# Reading a minibinder's interface with an ANTAR domain protein

The starting design is a 75-residue helical minibinder, modelled against an ANTAR domain-containing protein from Streptomyces. All structures and binding outcomes here are predictions, with no experiment behind them.

Target sequence: MGNTEDFIPRSAAEVGGGGTSELERLERENAQLRQAMVSRPVIDQARGMIMALGSCGPGEAWEVLREVSQSSNIKLRLVAVHLVATATGHRPPEVIRRALARSLHVRKLGKE

Starting binder: MSAEEELIAQAEENMAKNKEVFEKLMAKMPPGALAAALADDDDDDELYYEVRTYYYLLTFKGESLRFFISWLLSS

Predicted complex (target, then binder):
Amino acid sequence: MGNTEDFIPRSAAEVGGGGTSELERLERENAQLRQAMVSRPVIDQARGMIMALGSCGPGEAWEVLREVSQSSNIKLRLVAVHLVATATGHRPPEVIRRALARSLHVRKLGKE
Amino acid sequence: MSAEEELIAQAEENMAKNKEVFEKLMAKMPPGALAAALADDDDDDELYYEVRTYYYLLTFKGESLRFFISWLLSS
């Protein structure tokens, strides 16, 4: 004999006891997964992307990131977030693209 | 051949060269170092950042690499 309250029935045909609790759990787990993805070492990921283009090690890739950050006036970790996001189709601000292209060109990275 | 195709080919060649560097680095590390490095999400961990950086370089390929290069060459 359990009467469950409908909090906000958007579909009157769909009423389930404890369903709100399970929805909250799934949403919390989704947020936790997204948080783990955001907390991955994004600076190291961006370094790897720069090293793929150039014949350089992690140290020079770090210097490229610093140059981009300084010339774009965007914090280095945020530059890294933008660069990593390009892997999934995000297009960062143009100021980052220009700064990165200039830094790579000056250092002759990506050419022999 | 397009500029995009040239940069992709260069990136793949760089990856092959850096694979040898990574293997030499891992040979110096204790067993399980890669798994430990990937489990650690601290960007400023001096010990593991090189391991993570090379790992991410070596797995950065295919469609992801094309998206990055296409954006970089856009004007």

The binder's helix 1 lies against target residues Ala52 to Ser55. Helix 3 covers the target's surface from Pro41 to Pro58, and helix 4 reaches Met49, Leu53 and the region from Leu83 to Ala101. Each round makes replacements in the binder and compares the result with the reference, the best design so far.

## Round 1: L7K and R52M

Are L7K and R52M a help, a hindrance or neither for binding? A predicted hindrance. Lys7 gains a hydrogen bond to the backbone of target Gly110, but uncharged Met52 cannot keep arginine's salt bridge to target Asp44, and the pose shifts. The lost charge pair is a plausible cause, though it is not tested alone.

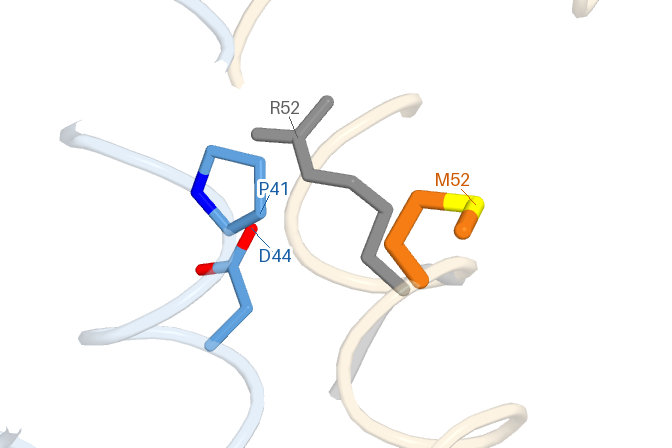
R52M beside target Pro41 and Asp44, with the old side chain gray, the new one orange and target residues blue. Here and below, any dashes link polar atoms that lie close in one sampled model; the description keeps to bonds found in a majority of the models.

## Round 2: N18L and S74T

Do N18L and S74T strengthen, weaken or preserve binding? They weaken it greatly, by this estimate, leaving no reliable pose. In the reference, Asn18 only grazes target Met51 and Cys56, while Ser74 hydrogen-bonds to target Arg97 through its backbone. These contacts do not explain so large a loss.

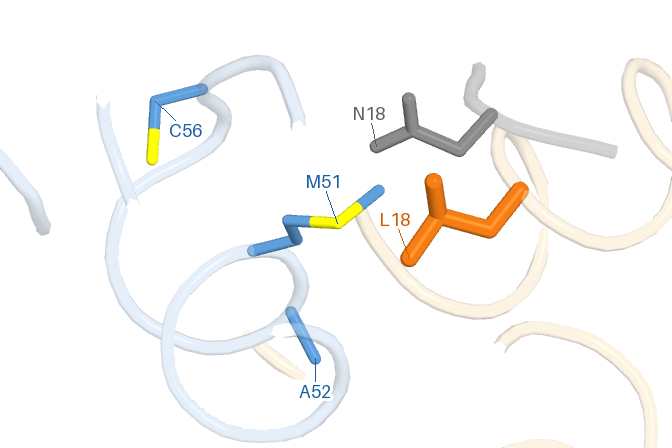
N18L near target Met51, Ala52 and Cys56.

## Round 3: L7S and N14Q

What happens to binding with L7S and N14Q? It is predicted to deteriorate sharply, with no dependable placement. Leu7 has little target contact to lose, but Asn14 hydrogen-bonds to target Ser55 and the backbone of Ala52, Leu53 and Gly54. Glutamine's extra carbon may push the amide out of position, although Ser7 could contribute too.

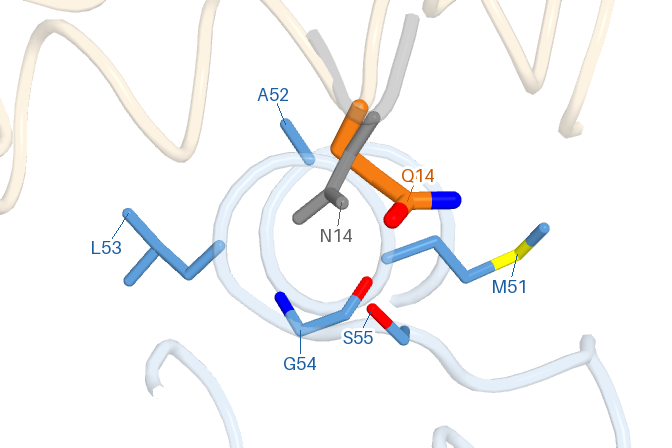
N14Q overlaid on the reference pose, beside target Met51 to Ser55.

## Round 4: N14Q and W71I

Are N14Q and W71I favourable? No, the prediction is strongly unfavourable, and the pose becomes uncertain. Besides the change at Asn14, the binder loses Trp71, which nestles among target Leu83, Thr86, Arg91, Pro92, Ile96, Arg97 and Leu100. Isoleucine is probably too small to span that pocket, but either replacement could be responsible.

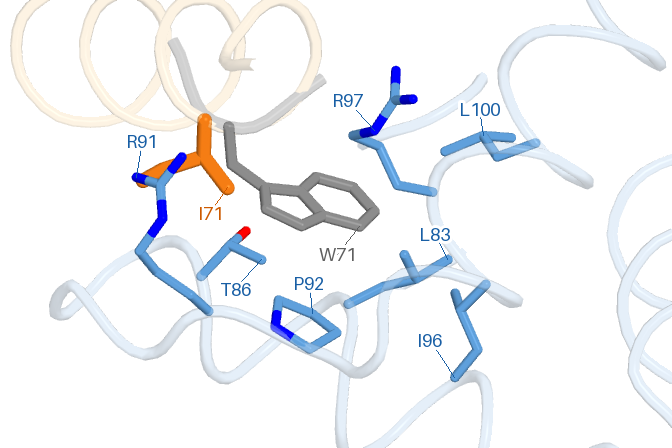
W71I overlaid on the reference pose, among target Leu83, Pro92, Ile96 and Leu100.

## Round 5: Y49H and F68H

What is the verdict on Y49H and F68H? A hindrance, as modelled. His49 trades tyrosine's packing on target Arg47 and Pro58 for a hydrogen bond to Asp44. His68 keeps target Met49 but leaves Leu53 and Leu100 for Thr86 and Ala87. The new polar contact may be poor compensation for the nonpolar packing lost.

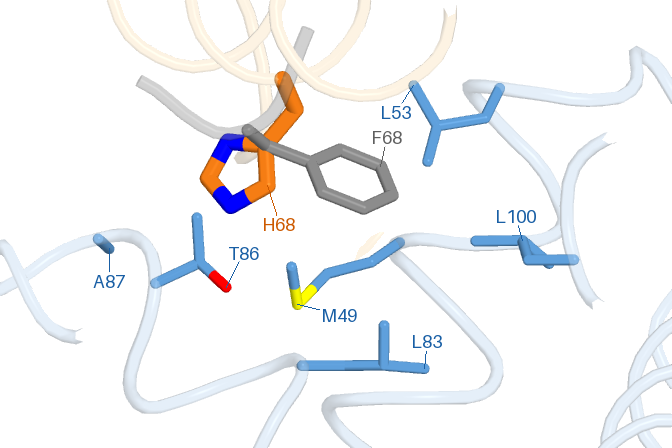
F68H near target Met49, Leu53, Thr86, Ala87 and Leu100.

## Round 6: W71N

Does W71N strengthen, weaken or preserve binding? It weakens predicted binding severely, and no convincing pose remains. This round isolates Trp71. A short, polar amide presumably cannot replace the broad ring lying against target Leu83, Pro92, Ile96 and Leu100.

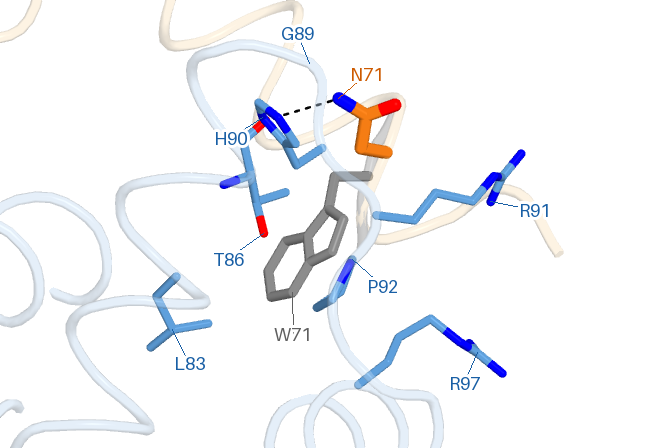
W71N with target Leu83, Thr86, Arg91, Pro92 and Arg97.

## Round 7: T53M

How does binding respond to T53M? It probably deteriorates. Thr53 sits against target Arg47, Met51 and Pro58, whereas the longer methionine exchanges Met51 for Asp44. Binder Asn14 also loses its hydrogen bonds to target Gly54 and Ser55, suggesting that extra bulk here disturbs helix 1's fit.

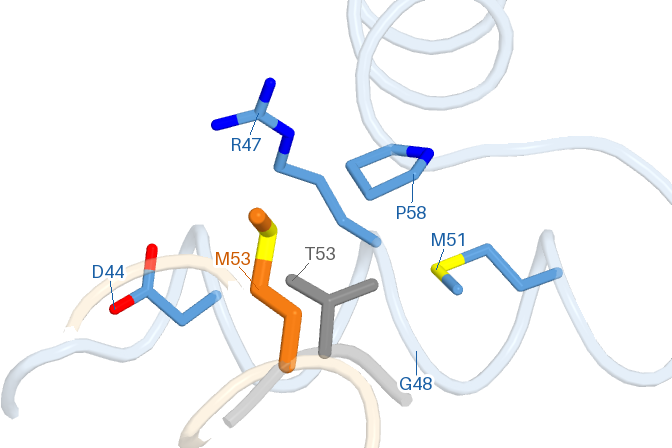
T53M among target Asp44, Arg47, Met51 and Pro58.

## Round 8: T59Q and F67N

Are T59Q and F67N favourable? Yes, in the prediction, and this design becomes the reference. Position 59 makes no lasting target contact either way. Phe67 rests on target Ala87, Thr88 and Gly89, while Asn67 touches Ala87 and hydrogen-bonds to its backbone. An amide may suit this helix end better than a ring, though the pair shares the credit.

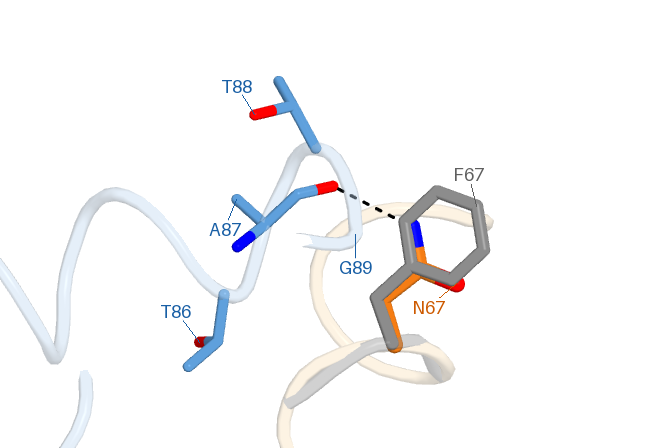
F67N beside target Thr86 to Gly89.

## Round 9: L57F and S64A

Do L57F and S64A help, hinder or do neither? They are predicted to hinder. Phe57 keeps leucine's contacts with target Gly48 and Met51 and adds Ala52, while Ala64 touches target Ala87 just as serine does. The contacts reveal no clear cause, though the ring may crowd the target helix.

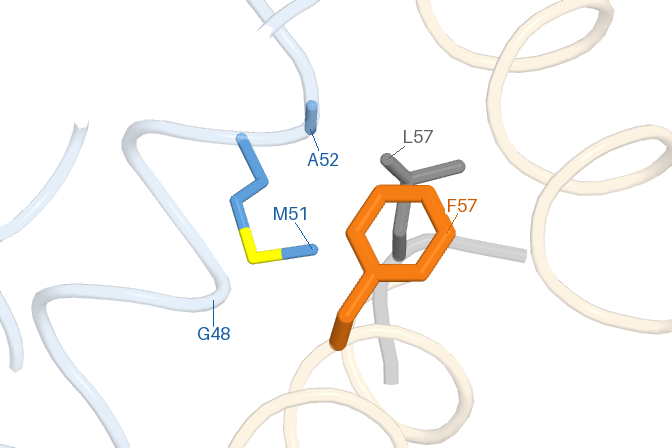
L57F facing target Gly48, Met51 and Ala52.

## Round 10: Y54E and F68Q

What is the best estimate for Y54E and F68Q? Much weaker predicted binding, without a trustworthy pose. Tyr54 covers target Met51 and Pro58, and Phe68 covers target Met49, Leu53 and Leu100. Both patches are nonpolar, so charged or polar substitutes probably suit them poorly.

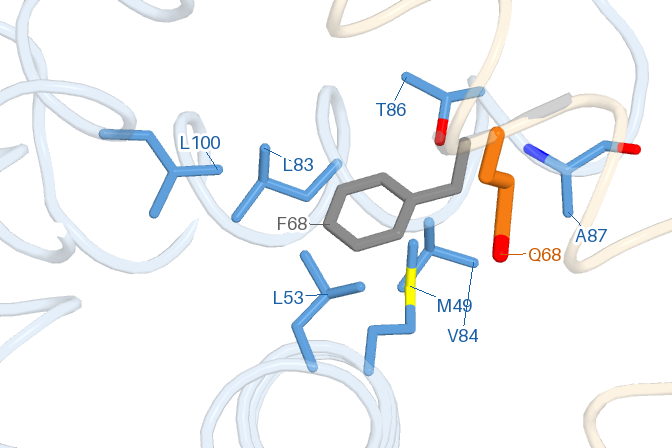
F68Q overlaid on the reference pose, near target Met49, Leu53 and Leu100.

## Round 11: A11G and S74R

What happens when the binder carries A11G and S74R? Predicted binding falls steeply. Ser74's backbone hydrogen bond to target Arg97 disappears, and Arg74 brings a positive charge close to target Arg91, which likely repels it. Position 11 only brushes the target, but glycine may also loosen helix 1.

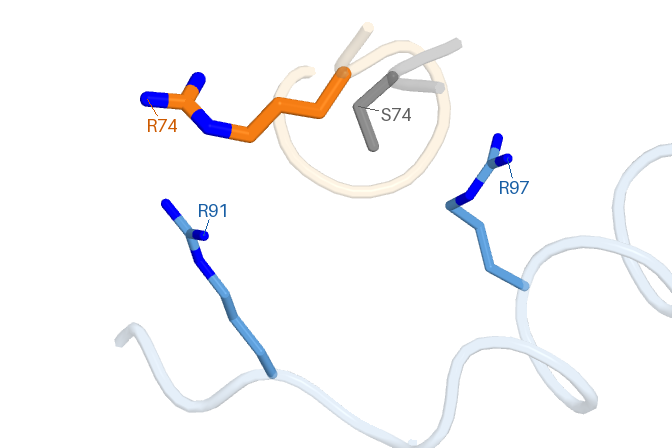
S74R near target Arg91 and Arg97.

## Round 12: K17R and L57S

Are K17R and L57S favourable? Yes, as computed, and both pass into the new reference. Arg17 hydrogen-bonds to target Ser55, where lysine has no stable contact, and little Ser57 still touches target Gly48 and Met51. Binder Asn18 and Tyr49 gain hydrogen bonds to target Met51 and Arg47 respectively. A smaller residue at 57 may let the helices settle, but Arg17 could equally account for the gain.

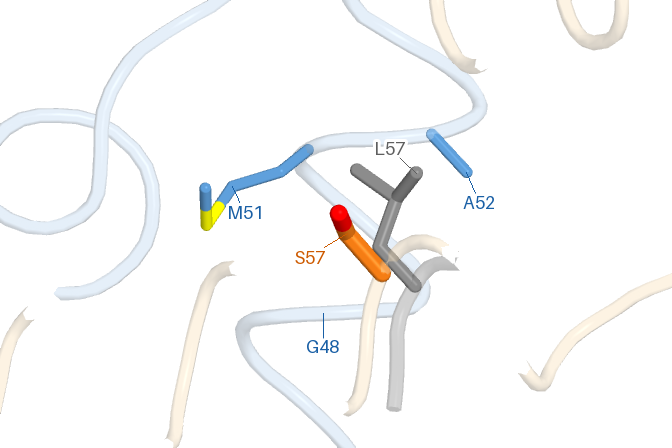
L57S facing target Gly48, Met51 and Ala52.

## Round 13: S64A

Is S64A alone a help or a hindrance? Neither, really, in the model, so Ser64 stays. Both side chains touch target Ala87, and the hydroxyl seems dispensable. This points to Phe57 as the problem in round 9, although the reference has since changed.

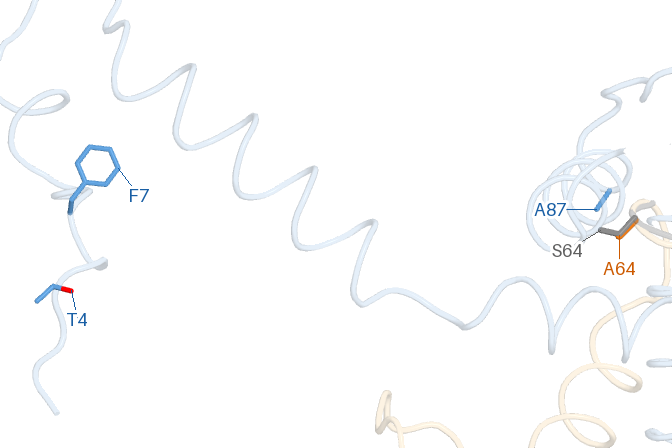
S64A with target Thr4, Phe7 and Ala87.

## Round 14: N14I

Does N14I strengthen, weaken or preserve binding? It weakens it, by this estimate. Isoleucine fits against target Ala52, Leu53 and Ser55 but cannot make asparagine's hydrogen bonds to the backbone of Ala52 and Leu53. Together with the glutamine variants, this suggests that both polarity and length matter.

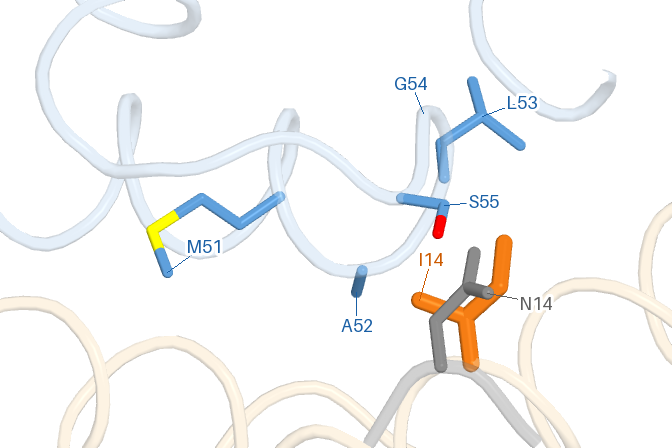
N14I beside target Met51 to Ser55.

## Round 15: N67V and F68H

What becomes of binding with N67V and F68H? It is expected to deteriorate badly. Val67 gives up the hydrogen bond to target Ala87 and scarcely reaches Thr86. His68 hydrogen-bonds to target Thr86 but again abandons Leu53 and Leu100. Both losses plausibly contribute.

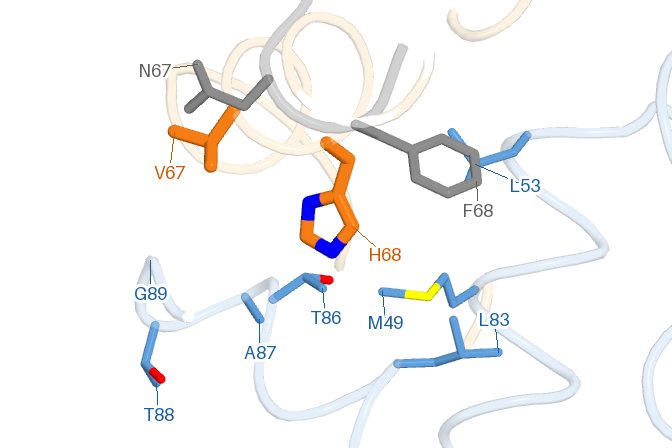
N67V and F68H with target Met49, Leu53, Thr86 and Ala87.

## Round 16: F60E

Is F60E favourable? Yes, the prediction improves, making this the reference. In the binder's loop, Glu60 keeps phenylalanine's contact with target Met49 and loses Ala87, while binder Asn18 loses its hydrogen bond to target Met51. No salt bridge appears, and the contacts leave the gain unexplained.

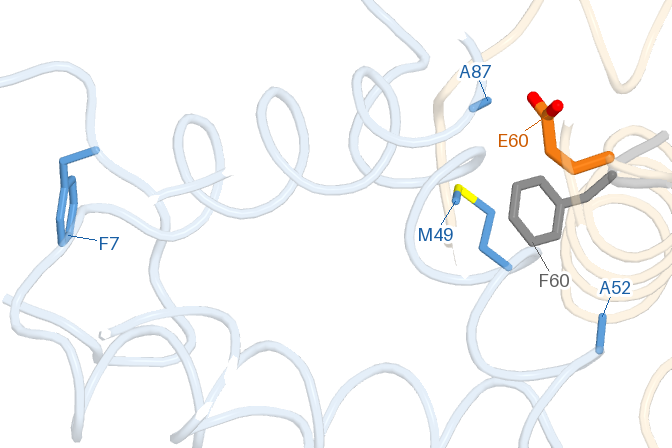
F60E near target Phe7, Met49, Ala52 and Ala87.

## Round 17: L72G

Does L72G help, hinder or do neither? It is a major predicted hindrance, with no settled pose. Leu72 lies against target Leu100 and Ala101, and its backbone hydrogen-bonds to Arg97. Glycine removes the packing side chain and may also fray the helix that positions Trp71.

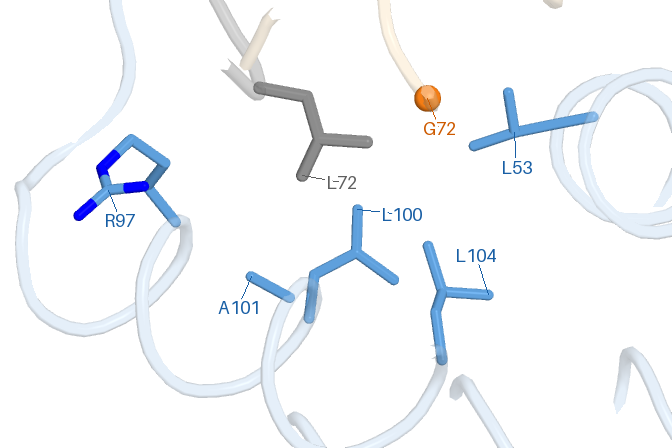
L72G overlaid on the reference pose, near target Arg97, Leu100 and Ala101.

## Round 18: D41Y and W71Y

How do D41Y and W71Y affect estimated binding? They weaken it greatly, and the binder cannot be placed reliably. Asp41 only skims target Arg40, whereas Trp71 occupies the pocket. Tyrosine's smaller ring may fill that space poorly, though Tyr41 cannot be ruled out.

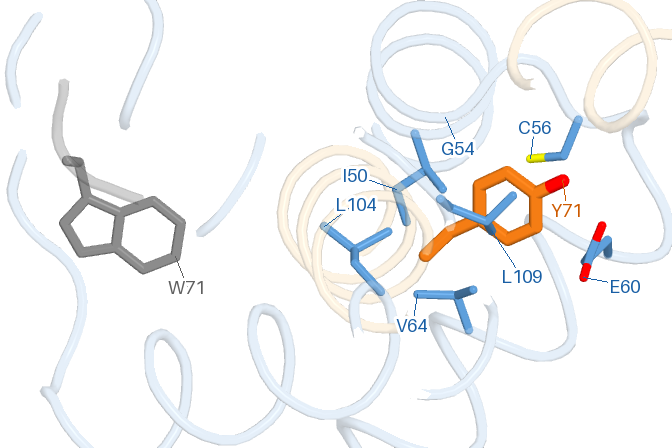
W71Y overlaid on the reference pose, with target Ile50, Gly54, Cys56, Val64 and Leu104.

## What this target wants

The best design is that of round 16, carrying K17R, L57S, T59Q, F60E and F67N. Its modelled interface is confident, and its predicted binding is far better than the starting design's.

Final binder: MSAEEELIAQAEENMARNKEVFEKLMAKMPPGALAAALADDDDDDELYYEVRTYYYSLQEKGESLRNFISWLLSS

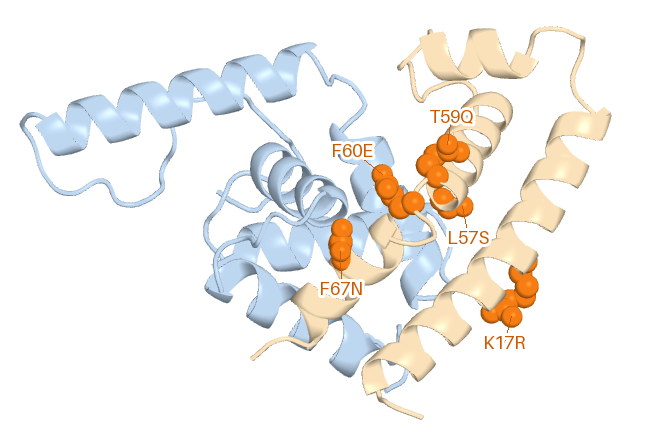
The final complex, with the target pale blue, the binder pale orange and side chains that differ from the start as orange spheres.

The predictions favour a nonpolar anchor on helix 4: Trp71 in the target pocket around Pro92 and Ile96, Leu72 against target Leu100 and Ala101, and Phe68 across target Met49 and Leu53. Around it they favour well-placed polar groups, above all Asn14 at the backbone of target Ala52 and Leu53. Paired replacements also support Arg17 at target Ser55, Arg52 opposite target Asp44 and Asn67 at target Ala87.

On helix 3, the preferred designs keep Tyr49 and Tyr54 against target Pro58 and have compact side chains at 53 and 57. Binder position 60 does better with glutamate than phenylalanine, and 64 accepts serine or alanine. The predictions argue against shrinking the anchor residues, putting polar groups on the nonpolar patches, removing or lengthening Asn14's amide, and placing positive charge near target Arg91.